Scientist: What surface does the binder cover on this cupin domain-containing protein?

Colleague: A largely hydrophobic patch of strands and the loops beside it. Every structure and outcome here comes from prediction, not measurement.

Scientist: The target sequence is: MRIYTGDDGQSHFEDLDAPKEPVQRIATKPGEDLVFRTSVENSFSDWHNPSRRQYLFVIDGQMEVSVNDGASRLFRPGDVLLAEDMTGQGHVTKSVGGAYTSVSMGLPD

The starting helical minibinder is: SDEEEAEEIREQIQQMERVLAKLRVKMSPETYAFLLEAIEQYIDYLEEEIDELPERYRRRLERELRRLRRRYRRLRRRFERELEEAS

This is the structural model for those sequences.
Amino acid sequence: MRIYTGDDGQSHFEDLDAPKEPVQRIATKPGEDLVFRTSVENSFSDWHNPSRRQYLFVIDGQMEVSVNDGASRLFRPGDVLLAEDMTGQGHVTKSVGGAYTSVSMGLPD
Amino acid sequence: SDEEEAEEIREQIQQMERVLAKLRVKMSPETYAFLLEAIEQYIDYLEEEIDELPERYRRRLERELRRLRRRYRRLRRRFERELEEAS
Repeated sequence: MRIYTGDDGQSHFEDLDAPKEPVQRIATKPGEDLVFRTSVENSFSDWHNPSRRQYLFVIDGQMEVSVNDGASRLFRPGDVLLAEDMTGQGHVTKSVGGAYTSVSMGLPD
Repeated sequence: SDEEEAEEIREQIQQMERVLAKLRVKMSPETYAFLLEAIEQYIDYLEEEIDELPERYRRRLERELRRLRRRYRRLRRRFERELEEAS
């Protein structure tokens, strides 16, 4: 699943089958680009943009992402989000049914 | 400070262990392989960071990192075996 900023300044969902980056080795800065995190229970992140273009992998728990037009998507273990809504209103993120565990990977501009 | 950096590395090792413990077979093989490669690169990065610390902080962190790497290698071997059985 991809999220991006449209011409209207709003975030939109687009279906993707797999990460665009191949399994091949990626030249990144692991200490800056990779984040391993467990959320707090009932976490809520109000309207925001991602700090960088990034993949987010849900490892455990459930994460819901919402955009302005009322659309939302639920991410379960094994699901991947490509977050590219760097401008505009952004999106809302919250945990569902408890804390979730994720790995995020920043992409080069 | 060196003490703060050492504690951050220890916390990152712990978070990575939690991730490895929760990795389940519900991911696609492509996504799982991608994530495993990222984890290996981060383990290598942490090894380099530990080597730059003063000697008094290294021994404990090196032991914890070796444990994490062993767990990662077992997980990787399981994934590779399952891939062969599916082919």

What happens with binder Lys22 to Gly, Thr31 to Ile and Ala38 to Trp?

Colleague: A large predicted loss, with no reliable pose. Lys22 gives up its salt bridge to target Asp60, and Thr31 normally touches target Phe57. Tryptophan may also crowd target Leu34, where alanine fits.

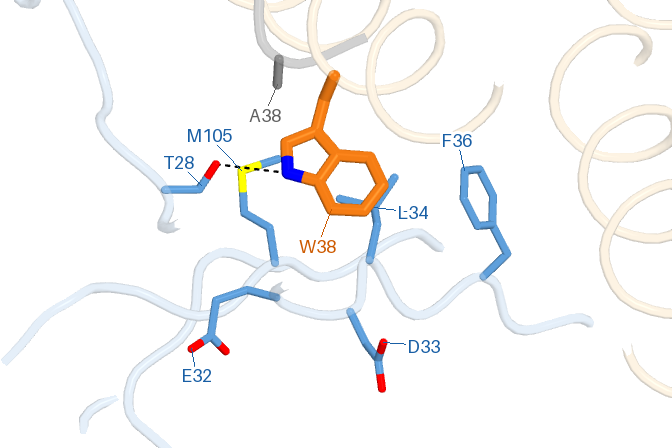
Ala38 to Trp near target Leu34 and Met105, with the old side chain gray, the new one orange and target residues blue. Each close-up shows one of several predicted models, with close polar atoms joined by dashes; the discussion ignores those that don't recur across predictions.

Scientist: And Gln15 to Trp, Lys22 to Asn, Ala33 to Leu and Tyr42 to Met?

Colleague: Predicted affinity decreases. Trp15 lies against target Phe36, Arg37 and Thr38, but neutral Asn22 loses the salt bridge and a hydrogen bond to target Thr101. Met42 drops target Leu34, and position 33 stays off the interface.

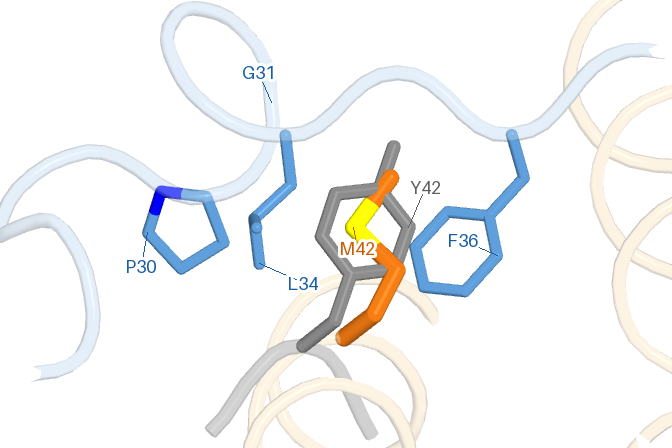
Tyr42 to Met beside target Pro30, Leu34 and Phe36.

Scientist: What about Met16 to Ile, Leu35 to Lys and Gln41 to Glu?

Colleague: Predicted affinity falls sharply, and the pose becomes uncertain. Met16 normally rests on target Phe36, and Leu35 on target Phe57 and Val103. Burying lysine's charge there is a plausible cost, though not an isolated one.

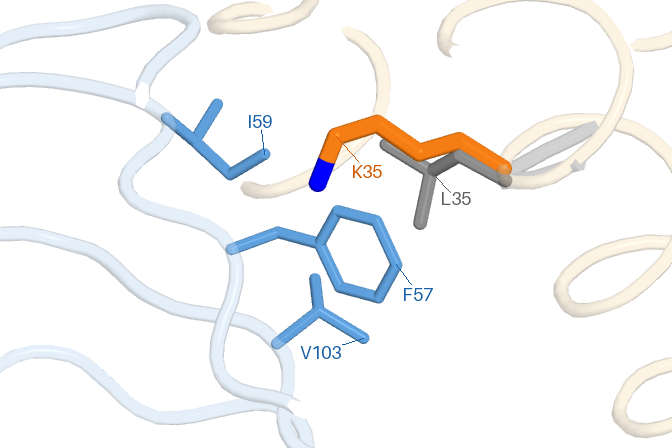
Leu35 to Lys, overlaid on the earlier pose, by target Phe57, Ile59 and Val103.

Scientist: Gln15 to Arg, Leu23 to Phe, Met27 to Asn and Phe34 to Met?

Colleague: Little predicted change. Phe23 loses target Ile59, while Arg15 touches target Phe36 and Asn27 hydrogen-bonds to target Asp79. Met34, still hydrophobic, keeps target Val23 and Met105. Gains and losses may cancel.

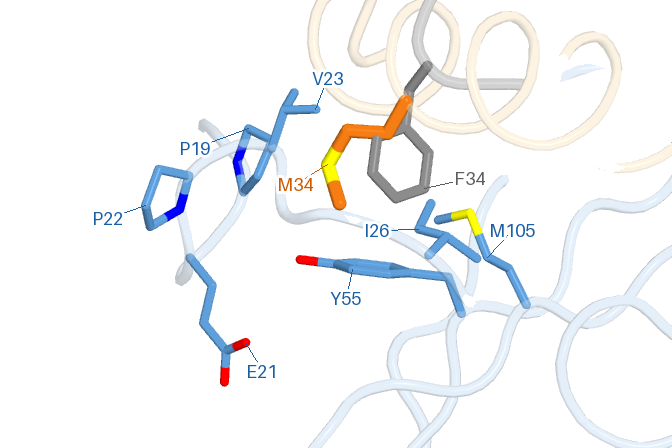
Phe34 to Met among target Pro19, Val23, Tyr55 and Met105.

Scientist: How about Leu23 to Ser, Glu30 to Met, Glu37 to Arg and Tyr42 to Glu?

Colleague: That candidate brings a large predicted loss and no dependable pose. In the running best, Leu23 meets target Ile59, Glu37 meets target Val23, and Tyr42 covers target Pro30, Leu34 and Phe36. No single mutation can be blamed.

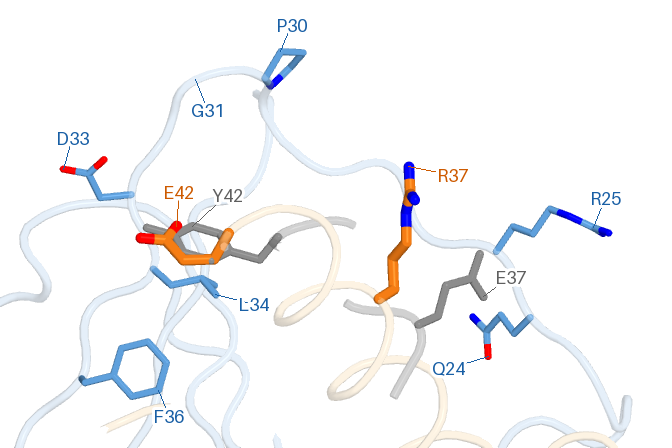
Tyr42 to Glu and Glu37 to Arg, with target Arg25, Pro30 and Leu34.

Scientist: Met16 to Arg, Leu35 to His, Tyr42 to Ile and Tyr45 to Ile?

Colleague: Predicted affinity drops steeply, leaving the placement unresolved. Polar groups replace the hydrophobic ones facing target Phe36 and Phe57, which probably suits neither. Both rings against target Pro30 disappear too.

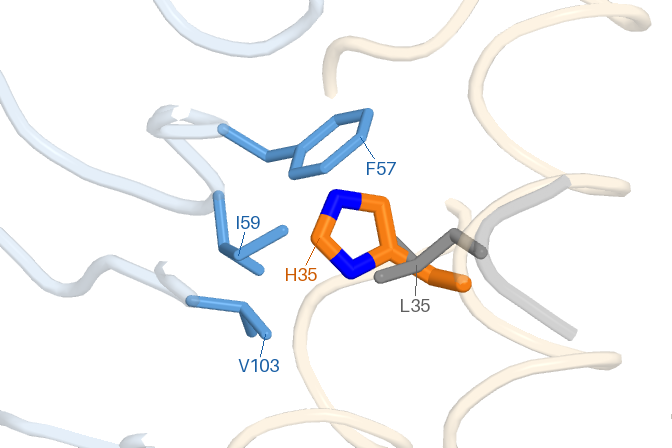
Leu35 to His, overlaid on the earlier pose, near target Phe57 and Val103.

Scientist: Tyr45 to Trp alone?

Colleague: Predicted affinity holds about level. The larger ring covers the same target residues, Pro30 and Gly31, so the starting design remains the running best.

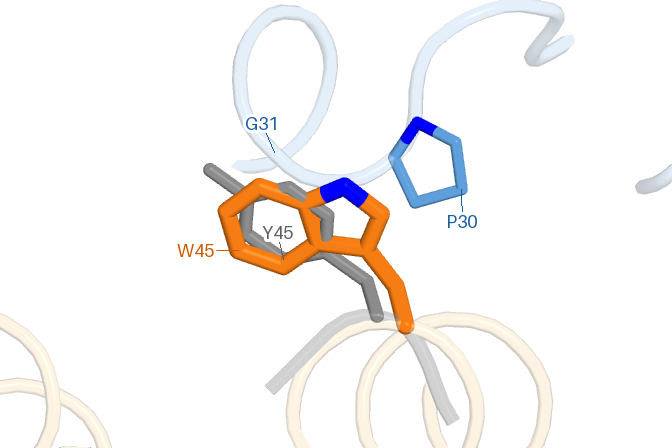
Tyr45 to Trp beside target Pro30 and Gly31.

Scientist: And Met27 to Ile, in the binder's loop?

Colleague: A predicted loss. Both side chains touch target Gly78, but binder Leu23 loses target Ile59, even as Thr31 gains target Pro19. The branched side chain may shift the loop.

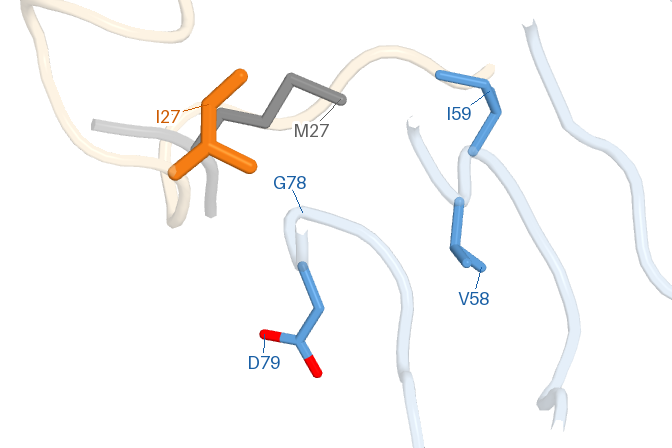
Met27 to Ile near target Ile59 and Gly78.

Scientist: What of Ala33 to Leu, Leu35 to Ile, Ala38 to Arg and Tyr45 to Phe?

Colleague: Predicted affinity goes down. Arg38 adds hydrogen bonds to target Thr28 and the Ile26 backbone, and Phe45 keeps tyrosine's contacts. Ile35 no longer reaches target Val103, but the contacts don't settle the cause.

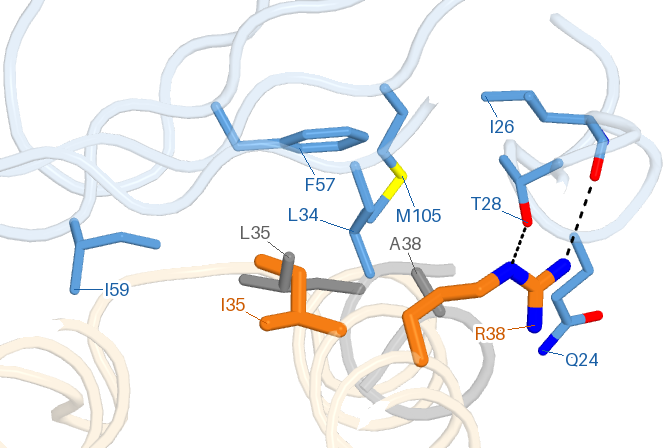
Ala38 to Arg and Leu35 to Ile, with target Ile26, Thr28 and Phe57.

Scientist: Gln12 to Ser, Lys22 to Val and Ala38 to Gly?

Colleague: This gives a predicted loss, without a trustworthy pose. Gln12 only grazes target Phe36 to begin with. Valine cannot form a salt bridge with target Asp60, and glycine removes the methyl against target Leu34 and may loosen the helix.

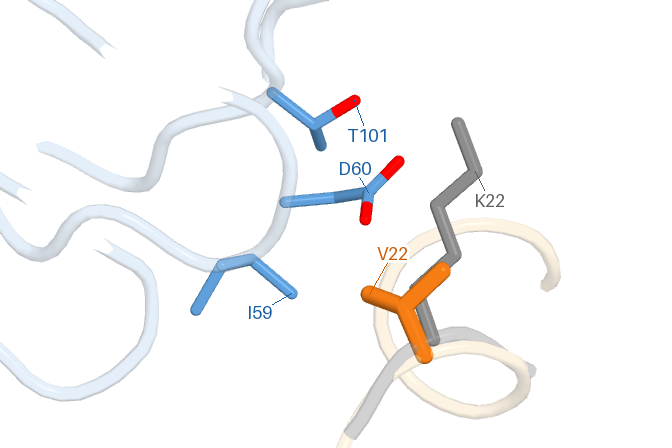
Lys22 to Val, overlaid on the earlier pose, by target Asp60 and Thr101.

Scientist: What does Gln15 to Asn do?

Colleague: Essentially nothing to predicted affinity. The shorter amide turns a glancing contact with target Phe36 into packing and a backbone hydrogen bond, which may merely replace one with water.

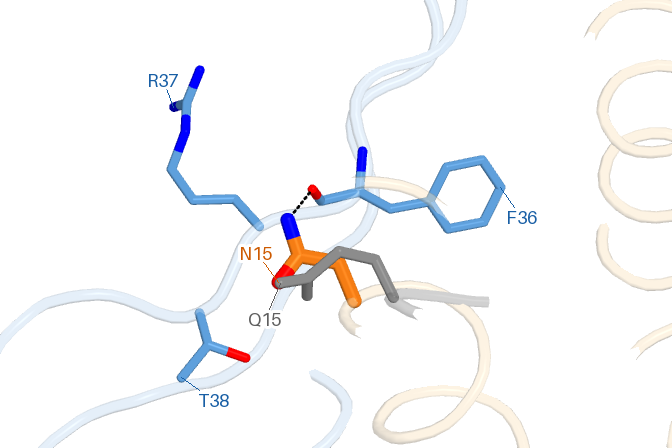
Gln15 to Asn beside target Phe36, Arg37 and Thr38.

Scientist: And Tyr42 to Glu by itself?

Colleague: Predicted affinity increases, making this the running best. Glutamate keeps target Leu34 but gives up Pro30 and Phe36. Meanwhile binder Gln12 settles onto target Phe36 and hydrogen-bonds to the Leu34 backbone. Removing the ring may let the first helix approach. The earlier loss involving Glu42 therefore probably depends on its companions.

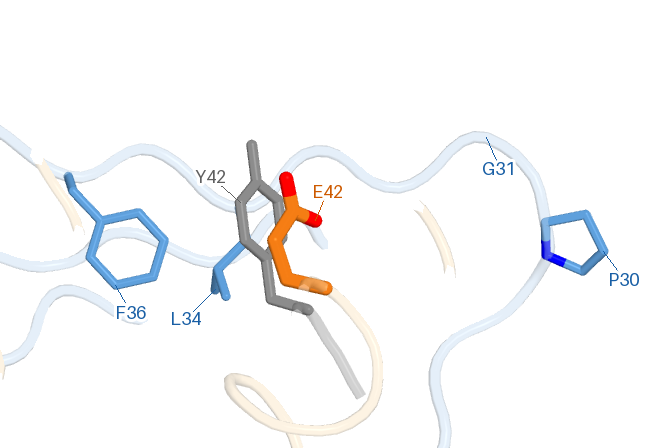
Tyr42 to Glu near target Pro30, Leu34 and Phe36.

Scientist: On that background, Val19 to Ile, Tyr45 to Trp and Glu84 to Ala?

Colleague: A large predicted gain, and all three carry forward. Tyr45 has no stable contact in the Glu42 design, whereas Trp45 spreads across target Arg25 and Ala27 through Pro30. Ile19 keeps target Phe36 and trades Ile59 for Val103, and binder Glu8 gains a salt bridge to target Lys29. Position 84 is away from the interface. Trp45 is neutral in the starting design, so any benefit probably depends on its context.

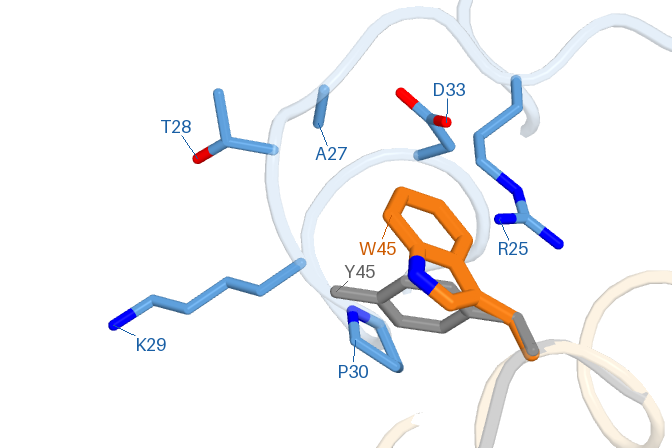
Tyr45 to Trp, with the old binder overlaid on the new pose, by target Arg25, Lys29 and Pro30.

Scientist: Leu23 to Arg, Glu37 to Asp and Ala38 to Leu?

Colleague: Predicted affinity decreases greatly, and no clear pose emerges. Leu23 has no lasting contact in the running best, but Glu37 and Ala38 both touch target Val23. Aspartate may fall short, or leucine may crowd it.

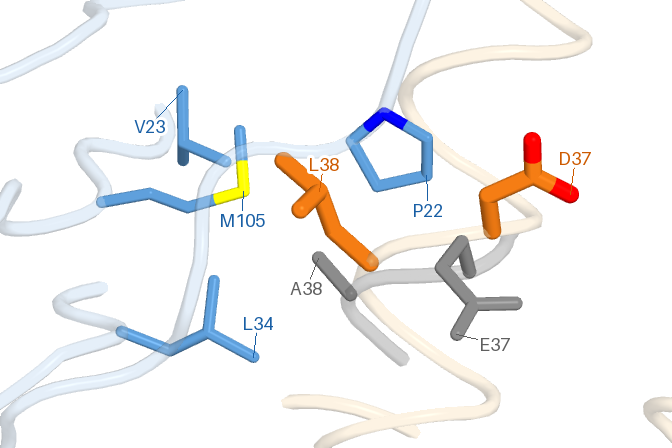
Ala38 to Leu and Glu37 to Asp near target Val23 and Leu34.

Scientist: Met27 to Arg, Leu35 to Thr and Glu42 to Lys?

Colleague: The predicted loss is large, with the pose in doubt. Met27's contact with target Gly78 and Leu35's with Phe57 pass to more polar groups. Glu42 now accepts a hydrogen bond from the target Gly31 backbone, which lysine's side chain cannot do.

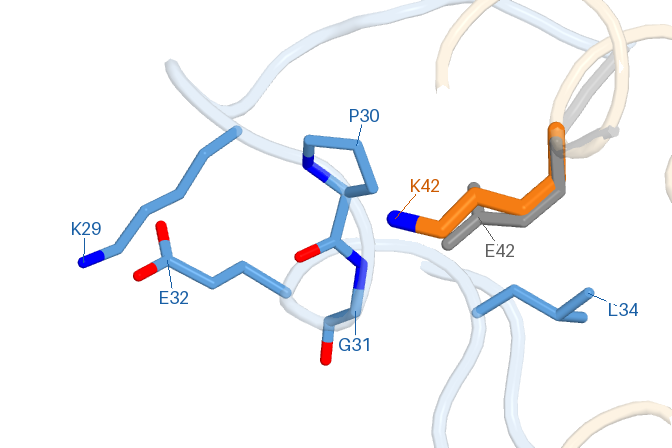
Glu42 to Lys, overlaid on the earlier pose, beside target Pro30, Gly31 and Leu34.

Scientist: Ile9 to Leu?

Colleague: No appreciable predicted change. Leucine reaches target Pro30, which isoleucine doesn't steadily touch, but this apparently adds little. Ile9 stays.

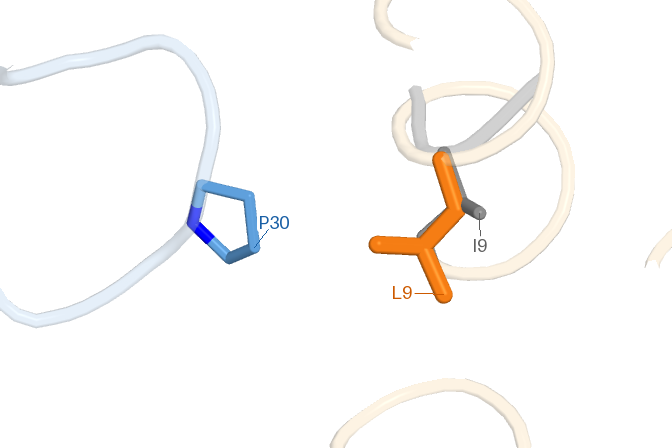
Ile9 to Leu beside target Pro30.

Scientist: What about Gln12 to Trp, Thr31 to Met, Gln41 to Arg and Glu49 to Trp?

Colleague: Predicted affinity rises, and this becomes the running best. Trp12 keeps the hydrogen bond to the target Leu34 backbone while covering Leu34 and Phe36. The longer Met31 leaves target Phe57 and reaches Leu16 through Pro19 and Tyr55. Trp49 adds target Lys29 to Pro30, and Arg41 still touches target Val23. Broader nonpolar coverage may explain the group's gain.

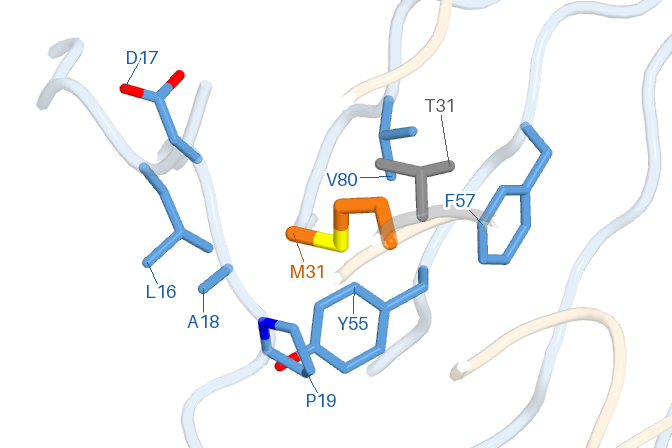
Thr31 to Met among target Leu16, Pro19, Tyr55 and Val80.

Scientist: And Gln15 to Tyr, Met16 to Asn, Lys26 to Arg and Met27 to Phe?

Colleague: A large predicted loss. Tyr15 and Phe27 touch more of the target, and position 26 stays peripheral. But Asn16 loses target Phe36, and binder Trp12 moves from target Leu34 and Phe36 toward Pro30. That disruption may outweigh the added contacts.

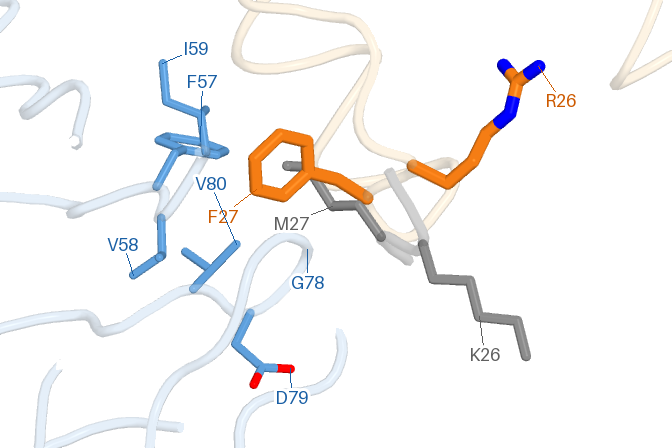
Met27 to Phe and Lys26 to Arg near target Phe57, Ile59 and Gly78.

Scientist: Which design is best overall?

Colleague: The one carrying Trp12, Ile19, Met31, Arg41, Glu42, Trp45, Trp49 and Ala84. Its modelled interface is confident, with a large predicted gain over the start: SDEEEAEEIREWIQQMERILAKLRVKMSPEMYAFLLEAIEREIDWLEEWIDELPERYRRRLERELRRLRRRYRRLRRRFERELAEAS

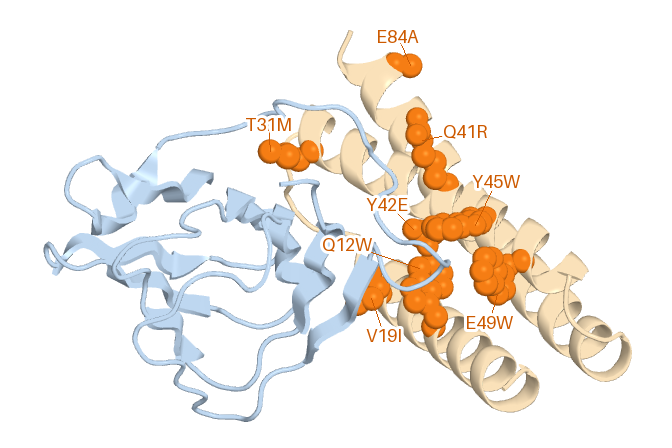
The final complex, target pale blue and binder pale orange, with side chains that differ from the start as orange spheres.

Scientist: So what does this target want from a binder?

Colleague: The predictions favor hydrophobic cover for its strands: binder Trp12, Met16 and Ile19 on target Phe36, and Met27 and Leu35 on target Phe57. Along the target's loops, they favor Met31 and Phe34 around Pro19, and broad rings at binder positions 45 and 49 over Lys29 and Pro30. Binder Lys22 pairs with target Asp60, and Glu8 with target Lys29.

The clearest single preference is glutamate over tyrosine at binder position 42, whereas isoleucine at 27 gives a predicted loss. The predictions also argue against polar groups at 16 or 35, removing Lys22's charge, or replacing the small Ala38, though that evidence comes from grouped mutations. Extra contacts alone do not ensure a predicted gain.